Mutating a nanobody against a NucS domain protein

The target is an endonuclease NucS C-terminal domain-containing protein from an unclassified Methanoculleus.

Target sequence: MLELHLEDVIRRNFHQLFPDLEIVDKNQHYRTRDGTYIDIFCKHKQDDKYTVIELKRDKSPSSALIQLLDYMNQIMKEFNTDKVTGILICKEIDRRTKSALGAIQGNMPEGSNISVIEFNLKMEYSCM

Starting nanobody, numbered sequentially along the chain: QVQLVESGGGMVQPGGSLRLSCAASGFTFSKTAMSWVRRAPGKGPEWVSTITEMDILHSYADSVKGRFTISRDNAKNTLYLQMNSLKPEDTALYYCATAKSILSRDYQHWGQGTQVTVSS

A model of the two together, with the target as the first chain:
Amino acid sequence: MLELHLEDVIRRNFHQLFPDLEIVDKNQHYRTRDGTYIDIFCKHKQDDKYTVIELKRDKSPSSALIQLLDYMNQIMKEFNTDKVTGILICKEIDRRTKSALGAIQGNMPEGSNISVIEFNLKMEYSCM
Amino acid sequence: QVQLVESGGGMVQPGGSLRLSCAASGFTFSKTAMSWVRRAPGKGPEWVSTITEMDILHSYADSVKGRFTISRDNAKNTLYLQMNSLKPEDTALYYCATAKSILSRDYQHWGQGTQVTVSS
């Protein structure tokens, strides 16, 4: 329930939160060619880049990171590009997952990265 | 005119804590993403943390994660940075700035800064 509200809040305020990104399918999760559903899939307004956003709800941060990497790879294949970035939105990332991300980040193409963003959503916010 | 006035800096021993404040005026604070940026002696600006409007999303530089907490009070038009477990490498002039987004490192308006010095 909270995670559904978080995704809805982010989608409704997307232009303000991520003004350089445009959601590819505003009304639903993006379905990849391989049949996977991505929480939020974006293209960059100014560049030939894509961004995959994974919202961590009830999964461990490590599982969410693996899922994000899988989705980024599927987008790389579908669009024949290595210019794909990832955003993990979670409440808190644990030390082991942060360490693993550091190791992966060092091997990514220039201009591609994975960012971790923390949420602090309270039910009294009226951003809709 | 946009004004950002930082305060709360000072000298503190390693392991200590400080709370920085930034009083904002001249724009709609509650609809603006805000950042803390620091400049250590002889170095360029280093992003520290960003908070989105309405306190929805936060992000932190790896060097401060777990030690620093960004927050805002939209009723008082004030941005905060709680700094705990301070280290000598946290010594810097700390600025608040208006940011375009949680991902942006391009700042439109800056304050004058408040000095934080962490030394034995």

All structures and binding outcomes here are computed predictions, and none comes from an experiment.

The first variant carries D55P+I56E in the binder's CDR2, and the modelled interaction gets much weaker. In the starting design, Asp55 only grazes target Asn120, while Ile56 forms a backbone hydrogen bond with it. The variant has no reliable bound pose. Proline may distort the loop, or glutamate may bring charge where it is poorly tolerated.

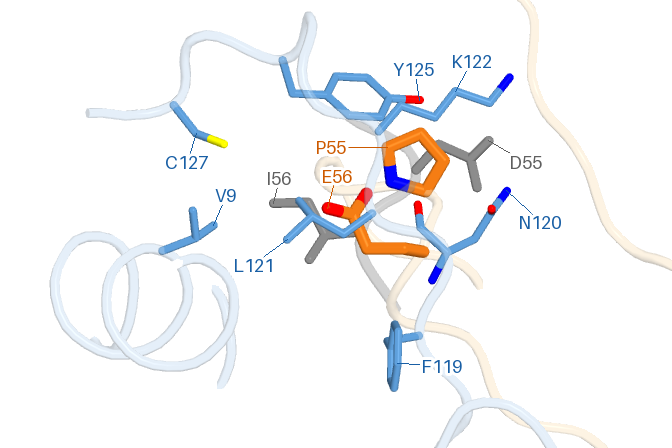
D55P+I56E laid onto the earlier pose near target Val9, Phe119 and Asn120, with old side chains gray, new ones orange and target residues blue. The close-ups each come from a single predicted structure, whose polar contacts are dashed; the text counts only contacts that most of the models share.

L103Y, in CDR3, is predicted to be very harmful. Binder Leu103 rests against target Phe18 and Ile87, and with tyrosine the binder cannot be placed confidently. This hydrophobic patch probably has trouble accommodating a larger ring with a polar tip.

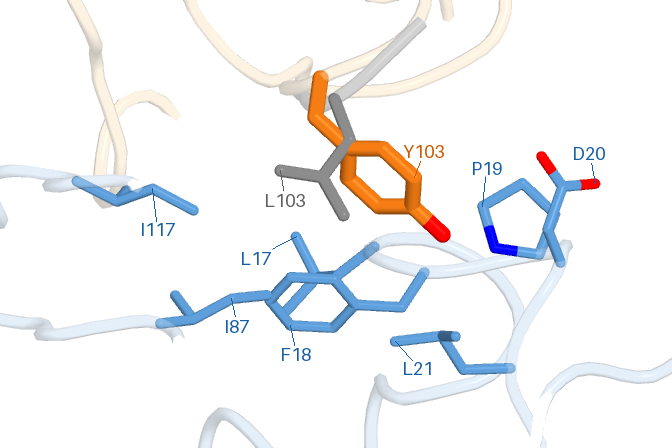
L103Y beside target Phe18 and Ile87.

For D55G+S101G, the predicted effect is strongly negative. Binder Ser101 in CDR3 lies against target Pro19, and Asp55 skims target Asn120. No convincing complex emerges with the glycines, perhaps because they make the loops too flexible.

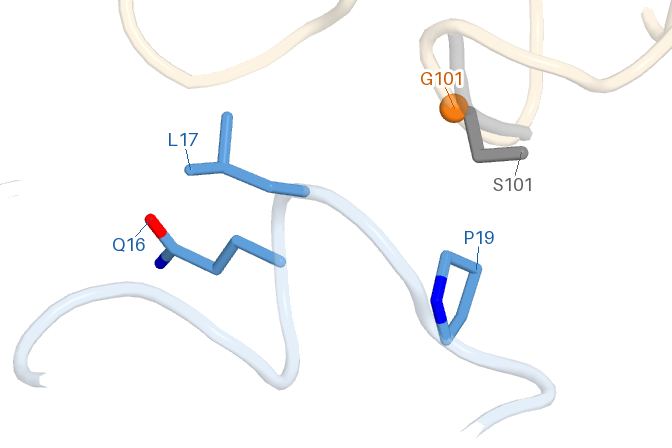
S101G near target Gln16, Leu17 and Pro19.

With D55P+S59R, the modelled interaction weakens sharply. Both original CDR2 residues make only marginal contact, Asp55 with target Asn120 and Ser59 with target Val116, and the variant's pose is uncertain. Proline at 55 is a suspect because the first variant shares it, but it is never tested alone.

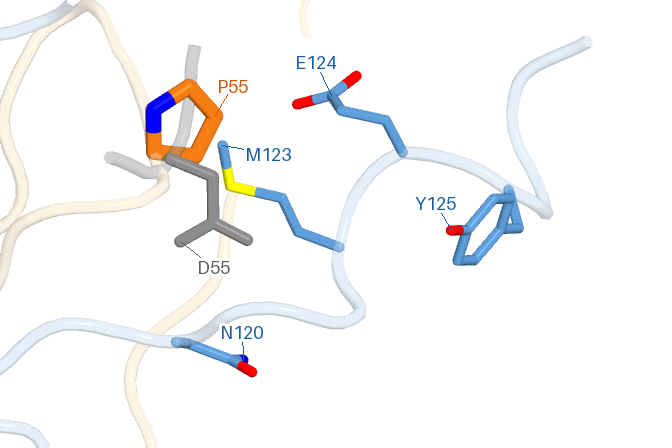
D55P near target Asn120 and Met123.

S101T is predicted to be harmful. Threonine adds just a methyl group where the binder's serine meets target Pro19, yet the pose becomes unreliable. Branching so close to the backbone may fit this spot poorly.

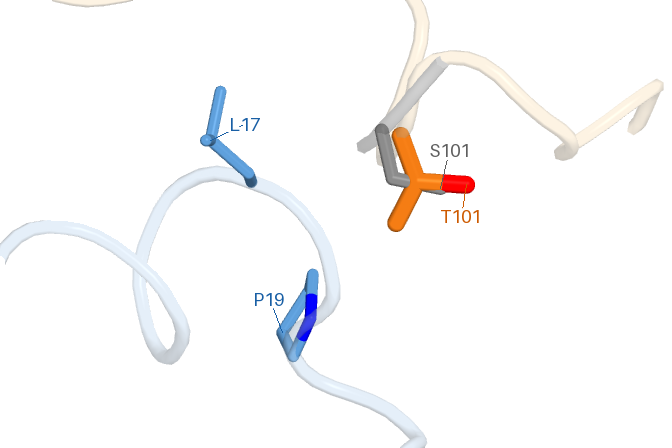
S101T beside target Leu17 and Pro19.

The CDR2 pair M54A+L57V has a large negative predicted effect. Binder Met54 hardly reaches target Asn13, whereas Leu57 nestles among target Leu17, Phe18, Ile117 and Phe119. The variant gives no dependable pose. Shortening the leucine seems the likelier cause, although the mutations are not separated.

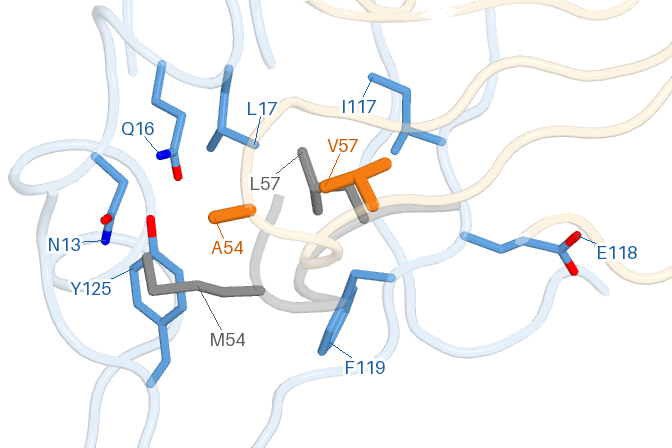
M54A+L57V near target Asn13, Leu17, Ile117 and Phe119.

E53F, also in CDR2, is predicted to be harmless but brings no clear gain. Binder Glu53 brushes Gln16 and Leu17 on a target helix, and phenylalanine packs against both. Meanwhile binder Leu57 loses contact with target Phe18, which may cancel the benefit. The mutation is not kept.

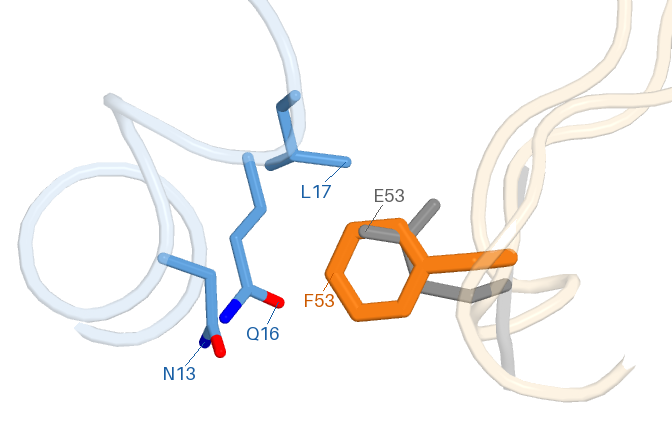
E53F beside target Gln16 and Leu17.

I102F makes the modelled interaction much weaker. Binder Ile102 in CDR3 sits against target Phe18 and Ile117, and its replacement leaves no trustworthy pose. Both side chains are hydrophobic, so the ring's size or shape is the probable problem.

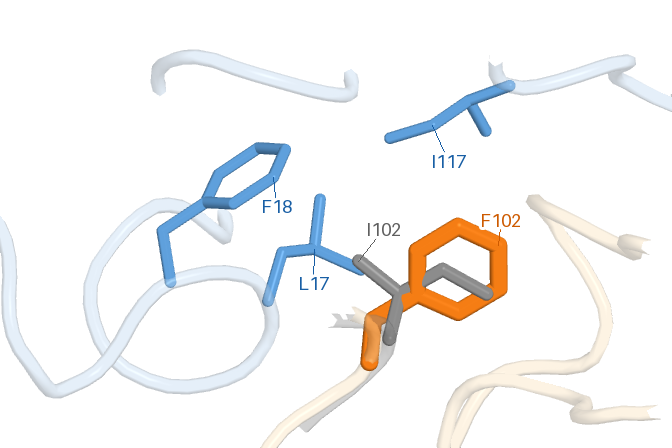
I102F beside target Phe18 and Ile117.

The predicted effect of L57I is strongly negative. Binder Leu57 fits among target Leu17, Phe18, Ile117 and Phe119, but with its isomer the binder finds no clear placement. Like the valine tried here earlier, isoleucine branches next to the backbone, suggesting that this site needs leucine's branch farther out.

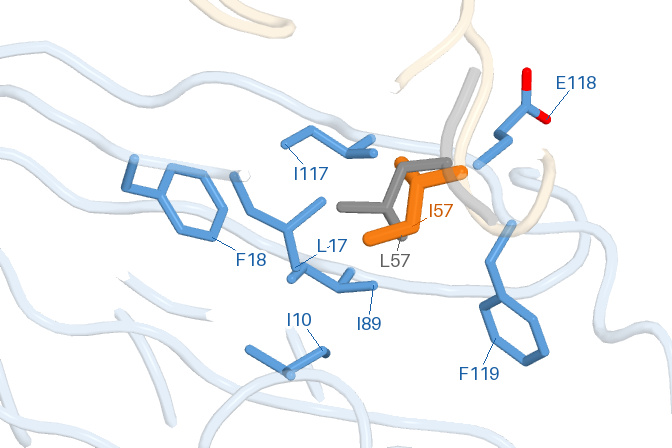
L57I among target Leu17, Phe18, Ile117 and Phe119.

T52S, in CDR2, is predicted to be helpful. Binder Thr52 presses on target Leu17, which serine only grazes. Elsewhere, binder Ile56 gains packing against target Asn13, and framework Asp62 gains a backbone hydrogen bond to target Lys98. Removing a methyl group may let the binder settle more comfortably. This variant replaces the starting design as the current lead.

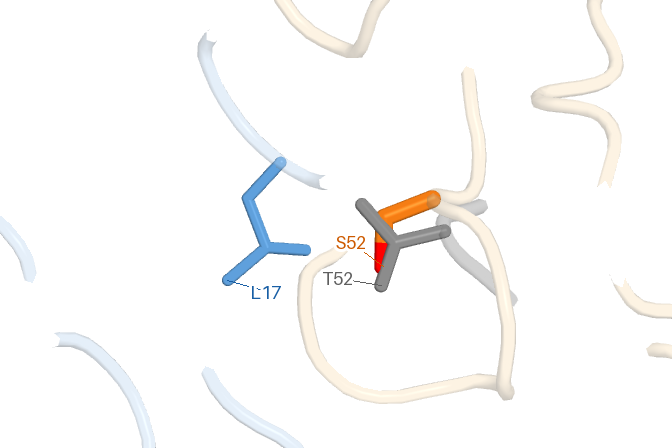
T52S beside target Leu17.

Adding S101D leaves the modelled interaction about the same. Aspartate keeps the contact with target Pro19, and binder Lys100 now packs there too. However, the new negative charge lies close to target Asp20, and binder Ile56 loses its packing against target Asn13. These changes may offset one another, and the current lead keeps serine.

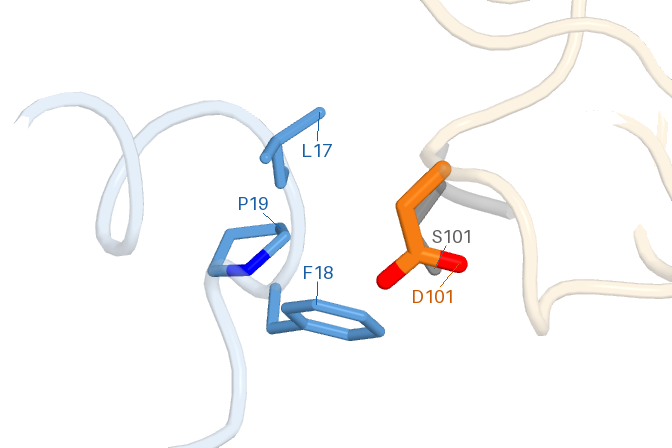
S101D near target Phe18 and Pro19.

H58N+I102Y is predicted to be very harmful. In the current lead, His58 pairs its backbone with that of target Glu118, and Ile102 contacts target Phe18 and Ile117. The variant cannot be positioned reliably. Asparagine could in principle keep a backbone bond, so the earlier I102F result points suspicion at the tyrosine.

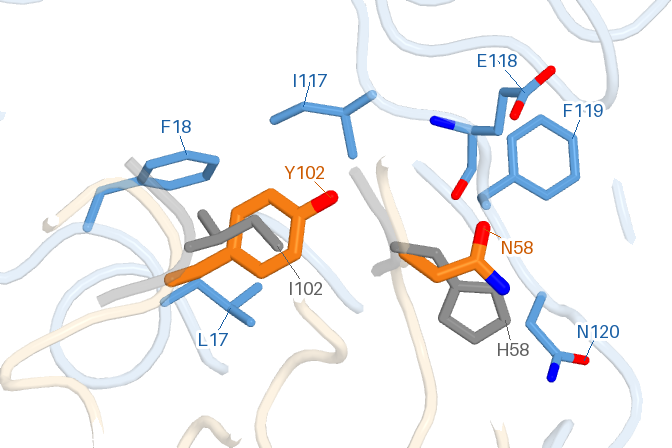
H58N+I102Y near target Phe18, Ile117 and Glu118.

With I102W, the modelled interaction gets far weaker. Isoleucine's fit against target Phe18 and Ile117 gives way to an uncertain pose. Every variant with an aromatic residue here fares badly, consistent with a space too tight for a ring.

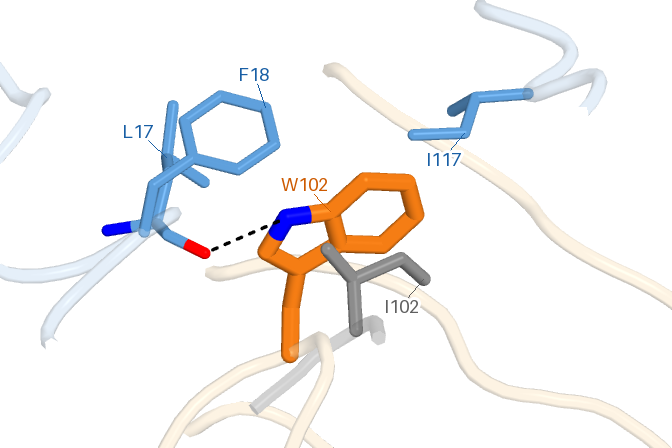
I102W beside target Phe18 and Ile117.

E53P has a large positive predicted effect. Like the glutamate it replaces, proline makes only glancing contact with target Gln16 and Leu17, though neighboring binder Met54 gains packing against Gln16. The contacts alone hardly explain so large a change. Proline restricts the backbone and may hold CDR2 in a favorable shape. The current lead now carries T52S+E53P.

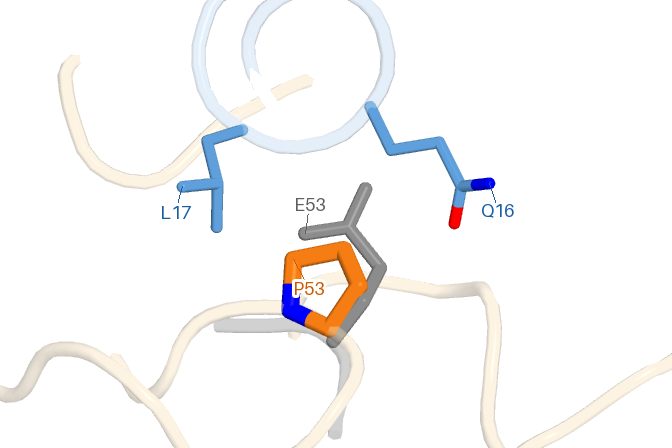
E53P beside target Gln16 and Leu17.

S59Y+K100H makes the modelled interaction stronger. Binder Ser59 scarcely reaches Val116 and Ile117 on a target strand, whereas tyrosine lies along both, and also packs against and hydrogen bonds to target Ser115. In CDR3, Lys100 merely brushes target Pro19, while histidine rests on it and hydrogen bonds to target Asp20. Each ring offers a broad surface and a polar group, so either or both could account for the gain. Both mutations join the current lead.

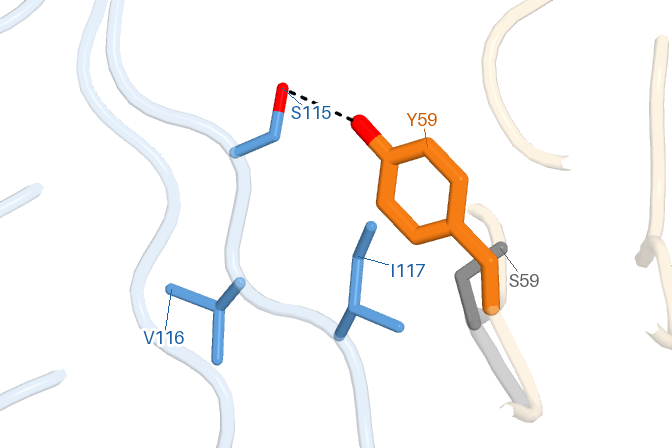
S59Y along target Ser115, Val116 and Ile117.

Applied to this lead, D55G+S101G is predicted to be very harmful. Binder Asp55 by now hydrogen bonds to target Asn120, and glycine loses that bonding. Binder Gly101 trades serine's packing against target Pro19 for faint contact with target Gln16, Leu17 and Pro19. Binder Ile102 gains a backbone hydrogen bond with target Leu17, but binder Met54 loses its packing against target Asn13 and Gln16, as does binder Ile56 against target Val9. Looser loops could explain this pair's result in both backgrounds, and it is not kept.

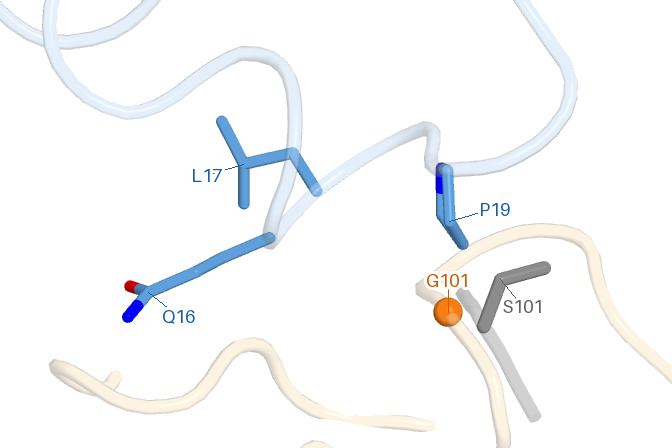
S101G with target Gln16, Leu17 and Pro19.

The best design overall carries T52S+E53P+S59Y+K100H. Its modelled interaction is much stronger than that of the starting design, and its interface is predicted with confidence.

Final sequence: QVQLVESGGGMVQPGGSLRLSCAASGFTFSKTAMSWVRRAPGKGPEWVSTISPMDILHYYADSVKGRFTISRDNAKNTLYLQMNSLKPEDTALYYCATAHSILSRDYQHWGQGTQVTVSS

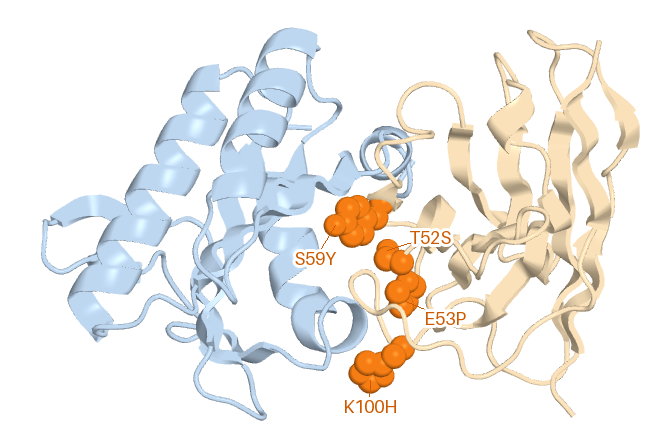
The final complex, with the target pale blue, the binder pale orange and the side chains that differ from the start as orange spheres.

Against this target, the predictions favor precisely shaped aliphatic side chains on the hydrophobic surface around target Leu17, Phe18, Ile87 and Ile117. The binder supplies these with Leu57, Ile102 and Leu103. Alongside them, binder Ile56 and His58 pair their backbones with target Asn120 and Glu118, Ile56 also packs against target Val9, Asn13, Leu17 and Met123, and binder Asp55 hydrogen bonds to target Asn120.

Around that core, the predictions favor a binder with a small serine at 52, proline at 53 and serine at 101, where aspartate is also tolerated. They also favor rings able to hydrogen bond at 59 and 100, though these are tested only together. They argue against aromatic residues at 102, tyrosine at 103, branching next to the backbone at 57 or 101, and glycines at 55 and 101 together. Proline at 55 also calls for caution, on the evidence of paired mutations alone.